Biochemist: A lone phenylalanine is the only aromatic residue in this mostly helical site on a transposase from Enterobacteriaceae. How does a 90-residue minibinder sit against it?

The target sequence is MSQPGSLCVGIDVSKAILDIAASSAIEQFSVGNDSDGFEAIIAELRMYAIALVLMKATGGLETAIVCALQAEGFELAVVTPRQARDFARTMGYLAKTDSIDARVLYQMAEVLNRHPERERFIRALPDTECQVLTAMVVRRRQLITMLVAERNRLHPAHP

The starting binder is GESEQEIIIKKIIQMMIDEARKNLEIIKKLIFGDDDDDEDEDEAFFKALEKGDKKKVKKFLKKFKKKAGNKKKEFVLQFRRMIKDILKYQ

Predicted starting complex, target first:
């Protein structure tokens, strides 16, 4: 269940590029569709309370970033190209552009996040391979938490 | 002597290194299958990691990322993050 005041995010996936749009709190940016780009997205989104990340299915090009974000605990909606286009058409966005971009996906995320049945749109539990990735992320966090706690005992923080 | 906390911190760092070994085995199997066996190179890497030899560790990570290409990039990310954390806290 999302927190009040949480931000929504739209991500437009292509072969080489991920384009990220959100509310005015996060300036739109682009990264590579690669491990460095994933690290950058995760680092940026971790600075906020994220309610929903929305992407359009893009012939499998989205699979890796979906898995990476799910492993980090983000709630995702992955819509069909038809759903994204129908949303854009209904809202009048297509009259000004020929394509669905990250801004349109962000706007769709805002609508779905406010929907009384928003849980219906949240991507189901990850597949077996993505579960393995999630376990790696969780274990890393557990060990870091333990380490930081012990370092704080050795080097007490400022009063 | 070393304090109790210093001993515990060293043990936790070793646990992180042990997890990184397990993760590398899983990732190599996912990307290369059962036929890719560079055990001598892997052991040299983990020995360098245990010593905190940042130069040798970074060299291995660059080579591994190049060898992996764009395959399983979400897994490559998590491996690199774990190694970075180990170096940070040693």
């Amino acid at each position: 269940m999302s927190q009040p005041g949480s931000l929504c995010v739209g991500i437009d996936v292509s072969k080489a590029i991920l384009d990220i749009a959100a509310s005015s709190a996060i300036e739109q940016f682009s990264v590579g569709n690669d491990s460095d780009g994933f690290e950058a997205i995760i680092a940026e989104l971790r600075m906020y309370a994220i309610a929903l990340v929305l992407m359009k299915a893009t012939g499998g090009l989205e699979t890796a970033i979906v898995c990476a974000l799910q492993a980090e605990g983000f709630e995702l909606a992955v819509v069909t190209p038809r759903q994204a286009r129908d949303f854009a058409r209904t809202m009048g966005y297509l009259a000004k552009t020929d394509s669905i971009d990250a801004r349109v996906l962000y706007q769709m995320a805002e609508v779905l996040n406010r929907h009384p049945e928003r849980e219906r749109f949240i991507r189901a539990l990850p597949d077996t391979e993505c579960q393995v990735l999630t376990a790696m992320v969780v274990r890393r966090r557990q060990l870091i938490t333990m380490l930081v706690a012990e370092r704080n005992r050795l080097h007490p923080a400022h009063p | 002597g070393e304090s109790e906390q210093e001993i515990i911190i060293k043990k936790i760092i070793q646990m992180m290194i042990d997890e990184a070994r397990k993760n590398l085995e899983i990732i190599k199997k996912l990307i290369f299958g059962d036929d890719d066996d560079d055990e001598d190179e892997d052991e040299a890497f983990f020995k360098a990691l245990e010593k905190g030899d940042k130069k040798k560790v970074k060299k291995f990570l660059k080579k591994f990322k190049k060898k992996a290409g764009n395959k399983k990039k979400e897994f490559v990310l998590q491996f690199r993050r774990m190694i970075k954390d180990i170096l940070k806290y040693q």

Structural biologist: All the structures and binding outcomes here are computed, with no experiment behind them. The binder's fourth helix covers that residue, target Phe38, and extends past target Leu133, Arg140 and Ile144. Its first helix follows target Met136, Leu143 and Leu147 out to Leu154. This design is our initial baseline.

Biochemist: What does Glu6→Leu do in the first helix?

Structural biologist: Predicted affinity is essentially unchanged. Either side chain rests against target Leu154, so a greasier residue at this edge seems to add little. The baseline stays.

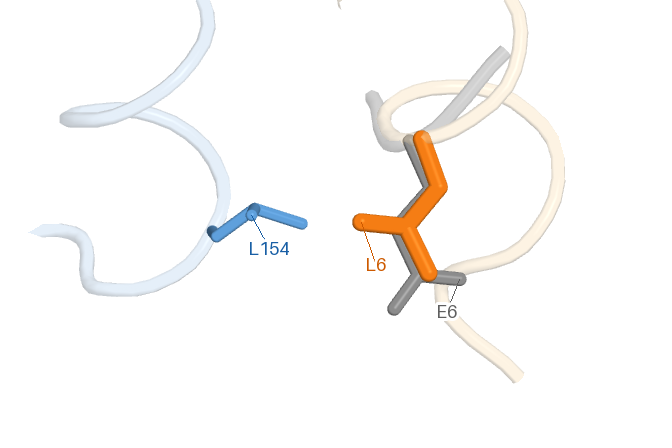
Glu6→Leu beside target Leu154, with the old side chain gray, the new one orange and target residues blue. The close-ups each come from a single predicted structure, whose polar contacts are dashed; some don't hold up in repeat predictions, and the text doesn't count them.

Biochemist: And Ser3→Leu with Phe75→Lys?

Structural biologist: That variant is predicted to bind more weakly. Loop position 3 loses a faint contact with target Leu154. In the fourth helix, Lys75 keeps the ring's target neighbors, Glu129, Val132, Leu133 and Met136, and adds a salt bridge to Glu129. The bridge may not repay putting a charge on a mostly hydrophobic patch, though the swaps aren't separated here.

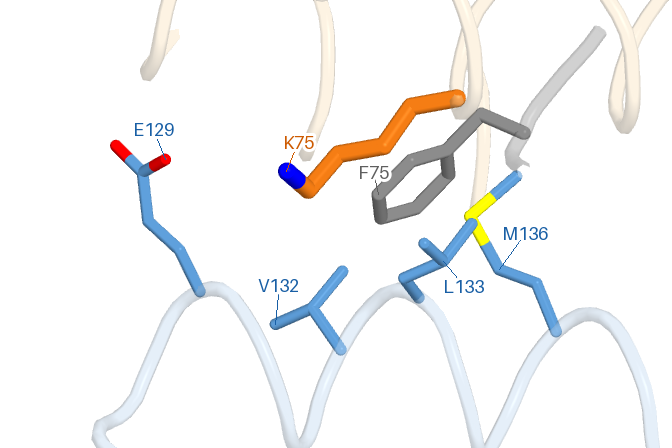
Phe75→Lys among target Glu129, Val132, Leu133 and Met136.

Biochemist: What if Ser3→Leu comes with Asn23→Trp?

Structural biologist: The prediction is level with the baseline. Leu3 again finds no steady partner, and Trp23, in the first helix, meets target Met136 as asparagine does. Since Leu3 is tolerated here, Lys75 is the likelier culprit in the previous variant.

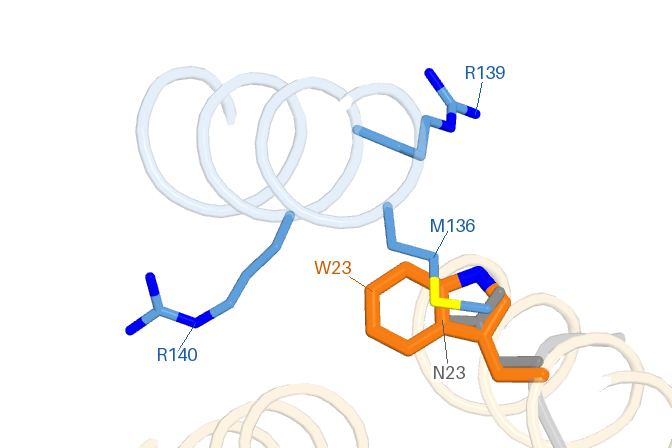
Asn23→Trp near target Met136, Arg139 and Arg140.

Biochemist: How about Lys65→Phe with Phe75→Lys?

Structural biologist: Predicted affinity is far lower. Position 65, in the third helix, gives up its salt bridge to target Asp36 and gains no lasting contact. Lys75 pairs with target Glu129 and hydrogen-bonds to its backbone, but losing both the Asp36 bridge and the ring at 75 plausibly outweighs that.

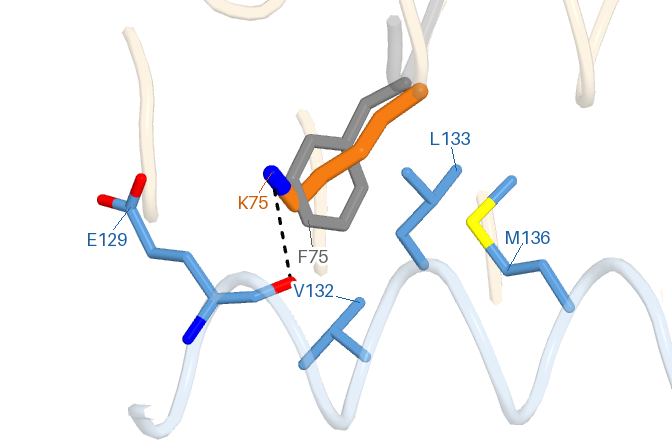
Phe75→Lys by target Glu129, Val132, Leu133 and Met136, with the old binder overlaid on the new pose.

Biochemist: What comes of Glu6→Trp and Met82→Glu?

Structural biologist: No real change in affinity is expected. Trp6 only grazes target Leu154, and Glu82, in the fourth helix, only brushes target Arg140, which methionine lies against. New contacts elsewhere, such as binder Gln78 with target Met136, may compensate.

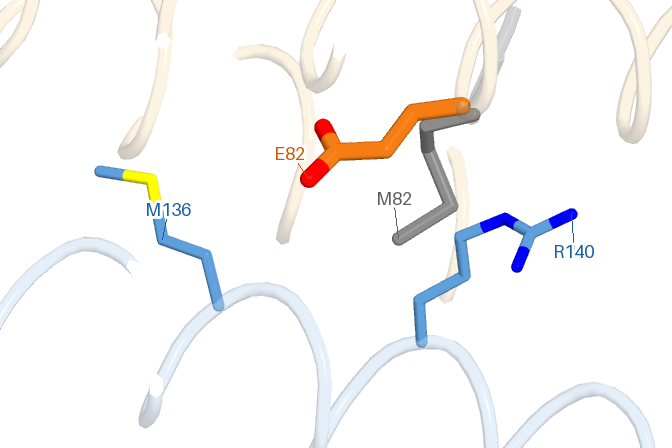
Met82→Glu near target Met136 and Arg140.

Biochemist: And Phe75→Tyr alone?

Structural biologist: It ties with the baseline in the prediction. Tyrosine lets go of target Glu129 but still covers Val132, Leu133 and Met136, which suggests that either six-membered ring suits this patch.

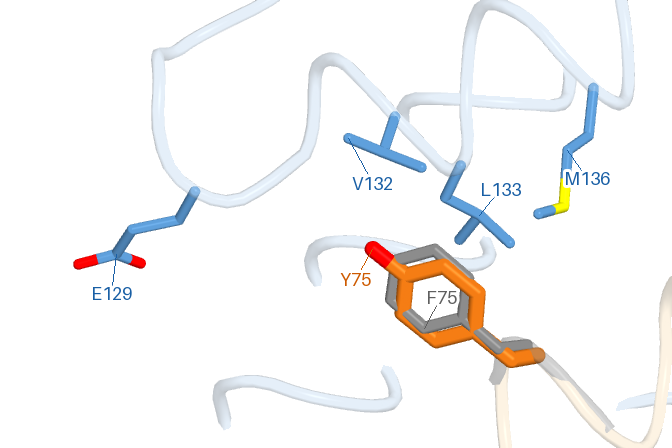
Phe75→Tyr with target Glu129, Val132, Leu133 and Met136.

Biochemist: What about Lys72→Ile with Asp85→Pro?

Structural biologist: Together they are expected to reduce affinity sharply. The binder's loop residue Lys72 loses its salt bridge to target Glu129. Pro85 still touches target Ile144 but cannot replace aspartate's bridge to target Arg140. Proline also lacks a backbone amide hydrogen and may strain the fourth helix. I can't divide the blame.

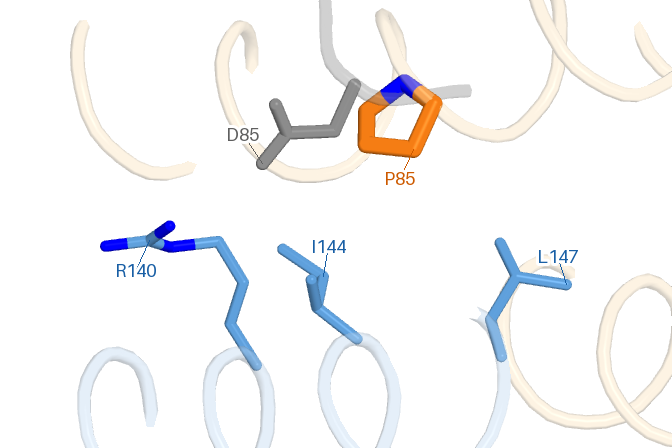
Asp85→Pro near target Arg140, Ile144 and Leu147.

Biochemist: How does Leu77→Ala fare?

Structural biologist: It is predicted to bind more tightly and becomes the baseline. Leucine lies against target Phe38 and Glu39, whereas alanine meets target Ser35, as binder Val76 now does too. A small side chain with a strong helical preference may let the fourth helix settle better, even though binder Gln78 loses a hydrogen bond to target Glu72.

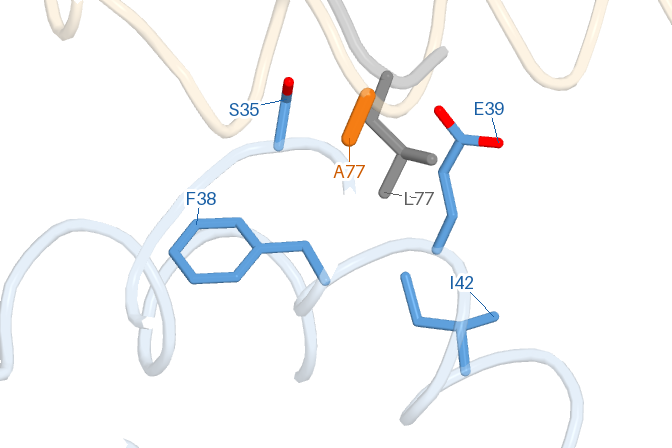
Leu77→Ala beside target Ser35, Phe38, Glu39 and Ile42.

Biochemist: On that background, what do Lys73→Pro and Tyr89→Trp do?

Structural biologist: They are expected to enhance affinity, and both join Ala77 in the baseline. Pro73 gives up lysine's hydrogen bonds to target Asn33 but stays against Asp34, Ser35, Phe38 and Ala64, while binder Asn70 picks up the Asn33 backbone. Position 73 starts the fourth helix, where proline often fits well. At the other end, Trp89 keeps target Leu147 and Arg151 and trades Ile144 for Val148. Either swap, or both, could supply the gain.

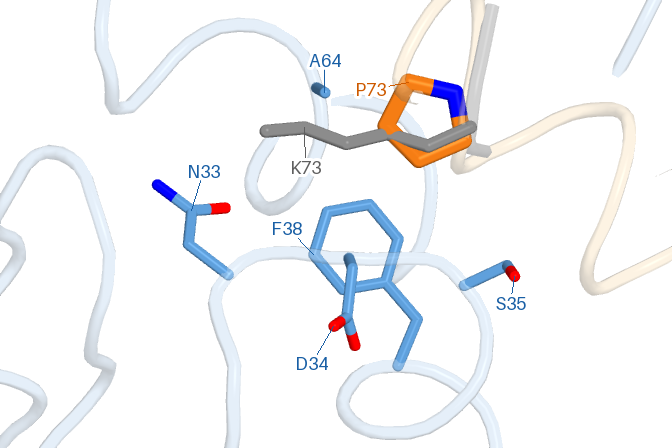
Lys73→Pro among target Asn33, Asp34, Ser35, Phe38 and Ala64.

Biochemist: And Gln5→His with Val76→Leu?

Structural biologist: Predicted affinity holds steady. In the first helix, Gln5 hydrogen-bonds to the backbone of target Glu150 and Arg151, while histidine bonds to Glu150 and reaches target Arg153. Leu76 touches target Ser35 just as valine does. These look like even trades.

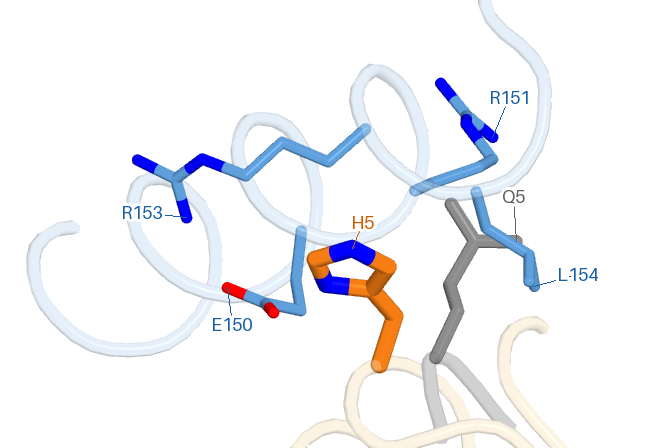
Gln5→His near target Glu150, Arg151, Arg153 and Leu154.

Biochemist: What happens with Ile9→Val and Glu74→Tyr?

Structural biologist: That variant comes out far behind in the prediction. The shorter Val9 scarcely reaches target Leu147 and Glu150, where isoleucine sits snugly. Tyr74 keeps glutamate's target neighbors, Phe38, Ala64, Cys67, Ala68 and Leu133, and replaces a like-charge encounter with target Glu129 with a hydrogen bond. That looks favorable, so the contacts don't fully explain the drop. Looser packing at 9 or crowding at 74 might contribute.

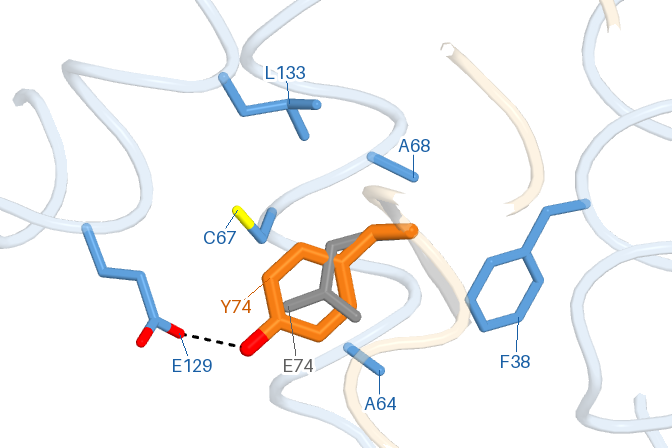
Glu74→Tyr among target Phe38, Ala64, Cys67, Ala68, Glu129 and Leu133.

Biochemist: How about Met15→Ile with Trp89→Leu?

Structural biologist: The pair is expected neither to help nor to hurt. Ile15 takes over methionine's contact with target Leu143. Leu89 keeps target Leu147, loses Val148 and meets Arg151 through a backbone hydrogen bond.

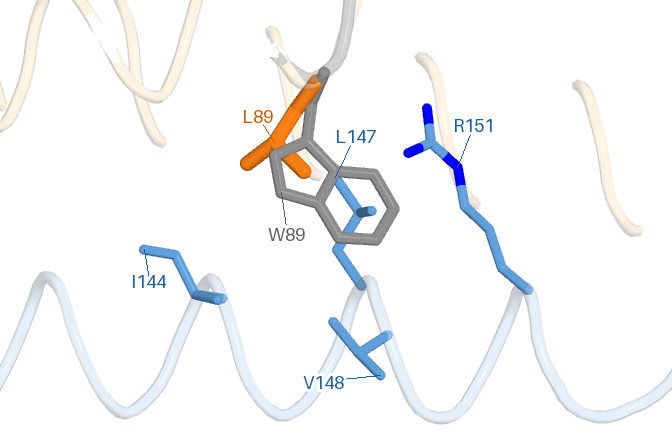
Trp89→Leu, from the paired variant, near target Ile144, Leu147, Val148 and Arg151.

Biochemist: And Trp89→Leu by itself?

Structural biologist: Again, predicted affinity is about the same, so Trp89 stays. Leucine makes the same contacts as in the pair, while binder Ile13 reaches target Leu147 and binder Arg81 bridges to target Glu72. The large ring appears dispensable, which hints, without proving it, that Pro73 matters in the earlier gain.

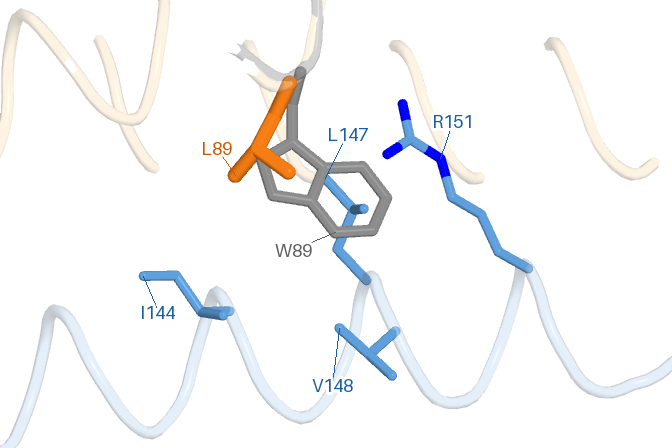
Trp89→Leu alone, near target Ile144, Leu147, Val148 and Arg151.

Biochemist: What do Pro73→Leu and Phe75→His give?

Structural biologist: They are expected to hurt badly. Leu73 leaves proline's seat on target Asp34, Phe38 and Ala64 and only skims Ser35. His75 hydrogen-bonds to the backbone of target Glu129 but loses Met136. An altered helix start and a smaller, more polar ring could each be costly.

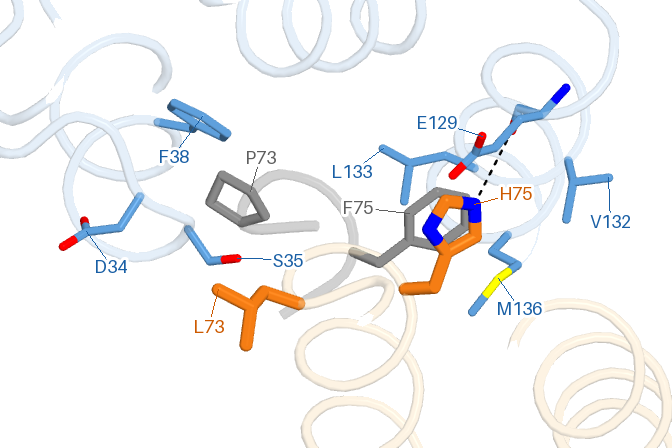
Pro73→Leu and Phe75→His with target Asp34, Ser35, Phe38, Glu129, Leu133 and Met136.

Biochemist: What about Met16→Lys?

Structural biologist: It is predicted to bind far more weakly. Met16, in the middle of the first helix, nestles against target Leu143 and Ile144. With lysine, the binder can't be placed reliably, so there are no new contacts to describe. I infer that this hydrophobic spot can't accommodate a charge.

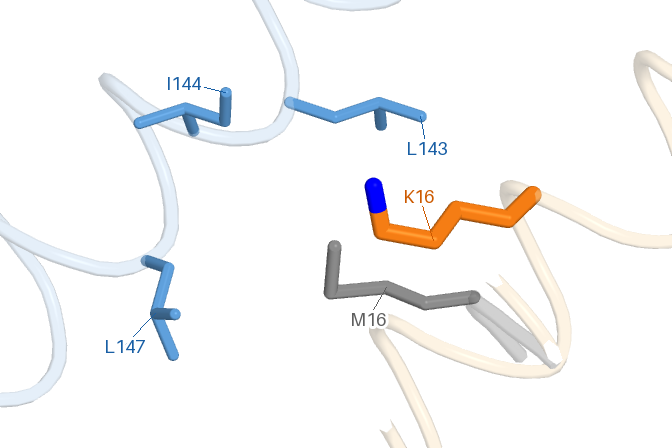
Met16→Lys near target Leu143, Ile144 and Leu147.

Biochemist: And Ile12→Val with Arg80→Leu?

Structural biologist: The prediction hardly moves. Val12 keeps target Met146 and Leu147 and adds Leu143. Leu80, in the fourth helix, forfeits arginine's salt bridges to target Asp36 and Glu39. Those bridges may be worth little, or the other swap may offset their loss.

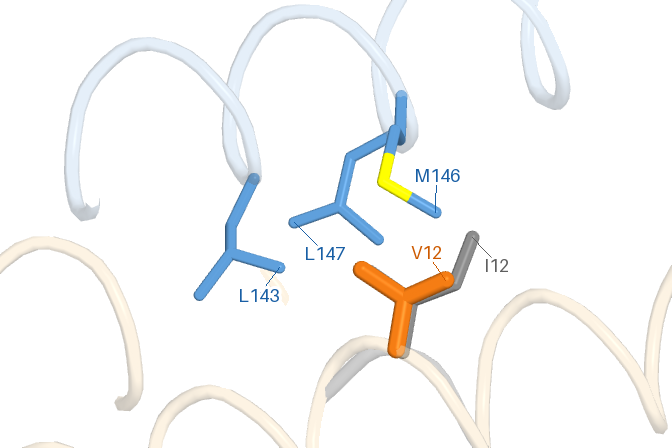
Ile12→Val against target Leu143, Met146 and Leu147.

Biochemist: How do Lys65→His and Glu74→Lys fare?

Structural biologist: Predicted affinity is much lower. His65 loses the bridge to target Asp36. Lysine at 74 might seem a natural partner for target Glu129, yet it forms no bridge and keeps only target Leu133, leaving the pocket by Phe38. Binder Asn70 also lets go of target Asn33 and Asp34. Either swap could be loosening this region.

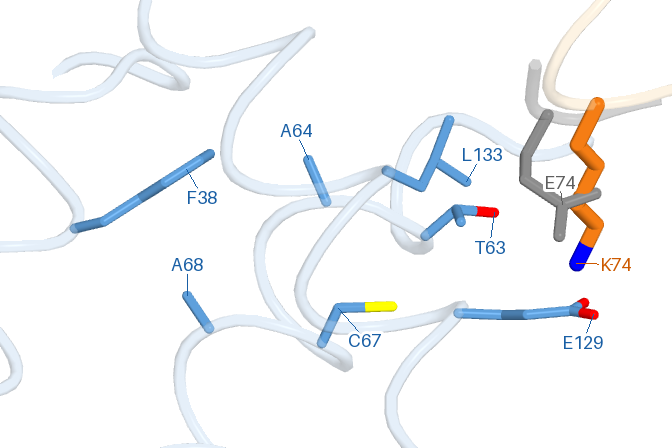
Glu74→Lys near target Phe38, Ala64, Cys67, Ala68, Glu129 and Leu133.

Biochemist: What of Met82→Phe with Trp89→Leu?

Structural biologist: That variant is predicted to bind about as tightly as the baseline. Phe82 lies against target Arg140 as methionine does. Leu89 trades tryptophan's contact with target Val148 for Ile144, keeps Leu147 and makes the backbone hydrogen bond with Arg151. Neither swap is kept.

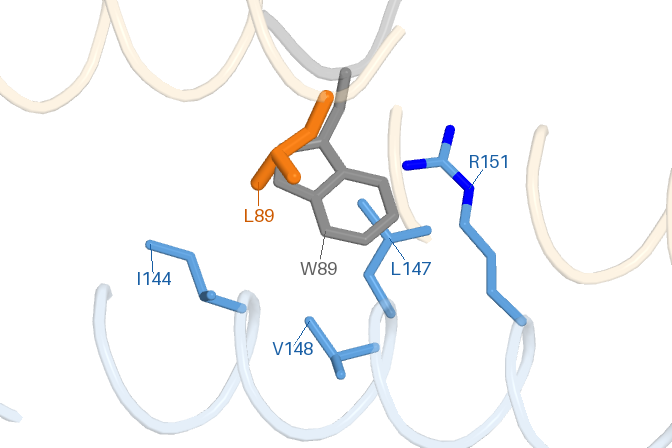
Trp89→Leu beside target Ile144, Leu147, Val148 and Arg151.

Biochemist: Which design is best overall?

Structural biologist: The one carrying Lys73→Pro, Leu77→Ala and Tyr89→Trp. It comes out far ahead of the start in the prediction, and its interface is modelled with confidence.

Its sequence is GESEQEIIIKKIIQMMIDEARKNLEIIKKLIFGDDDDDEDEDEAFFKALEKGDKKKVKKFLKKFKKKAGNKKPEFVAQFRRMIKDILKWQ

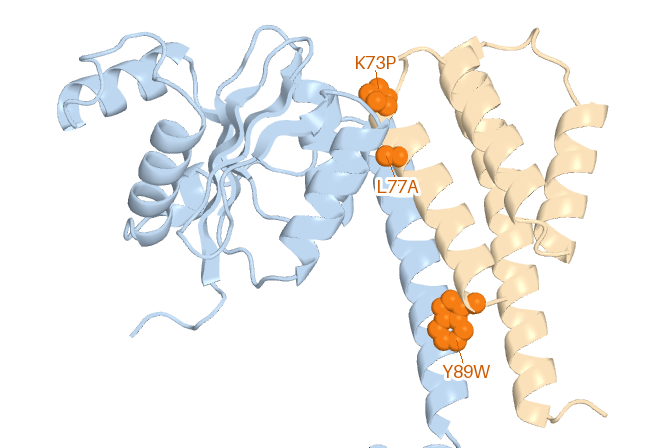
The final complex, with the target pale blue, the binder pale orange and the side chains changed by Lys73→Pro, Leu77→Ala and Tyr89→Trp as orange spheres.

Biochemist: So what does this target want from a binder?

Structural biologist: The predictions favor a hydrophobic first-helix face along target Leu143, Ile144 and Leu147, with binder Met16 at its center and probably a full-sized Ile9. In the fourth helix they favor a small alanine at 77 by target Ser35, and phenylalanine or tyrosine at 75 over target Leu133 and Met136. Paired swaps also suggest keeping binder Pro73 and Glu74 beside target Phe38, along with the salt bridges from binder Lys65, Lys72 and Asp85 to target Asp36, Glu129 and Arg140, respectively. Position 89 accepts leucine or tryptophan, and positions 6, 23 and 82 look permissive.

The clearest thing to avoid is lysine at 16. Lysine or histidine at 75, tyrosine or lysine at 74, leucine at 73 and proline at 85 all appear in variants with lower predicted affinity, though always with another swap. In these models, a new salt bridge or hydrogen bond is no assurance of tighter binding when the packing changes too.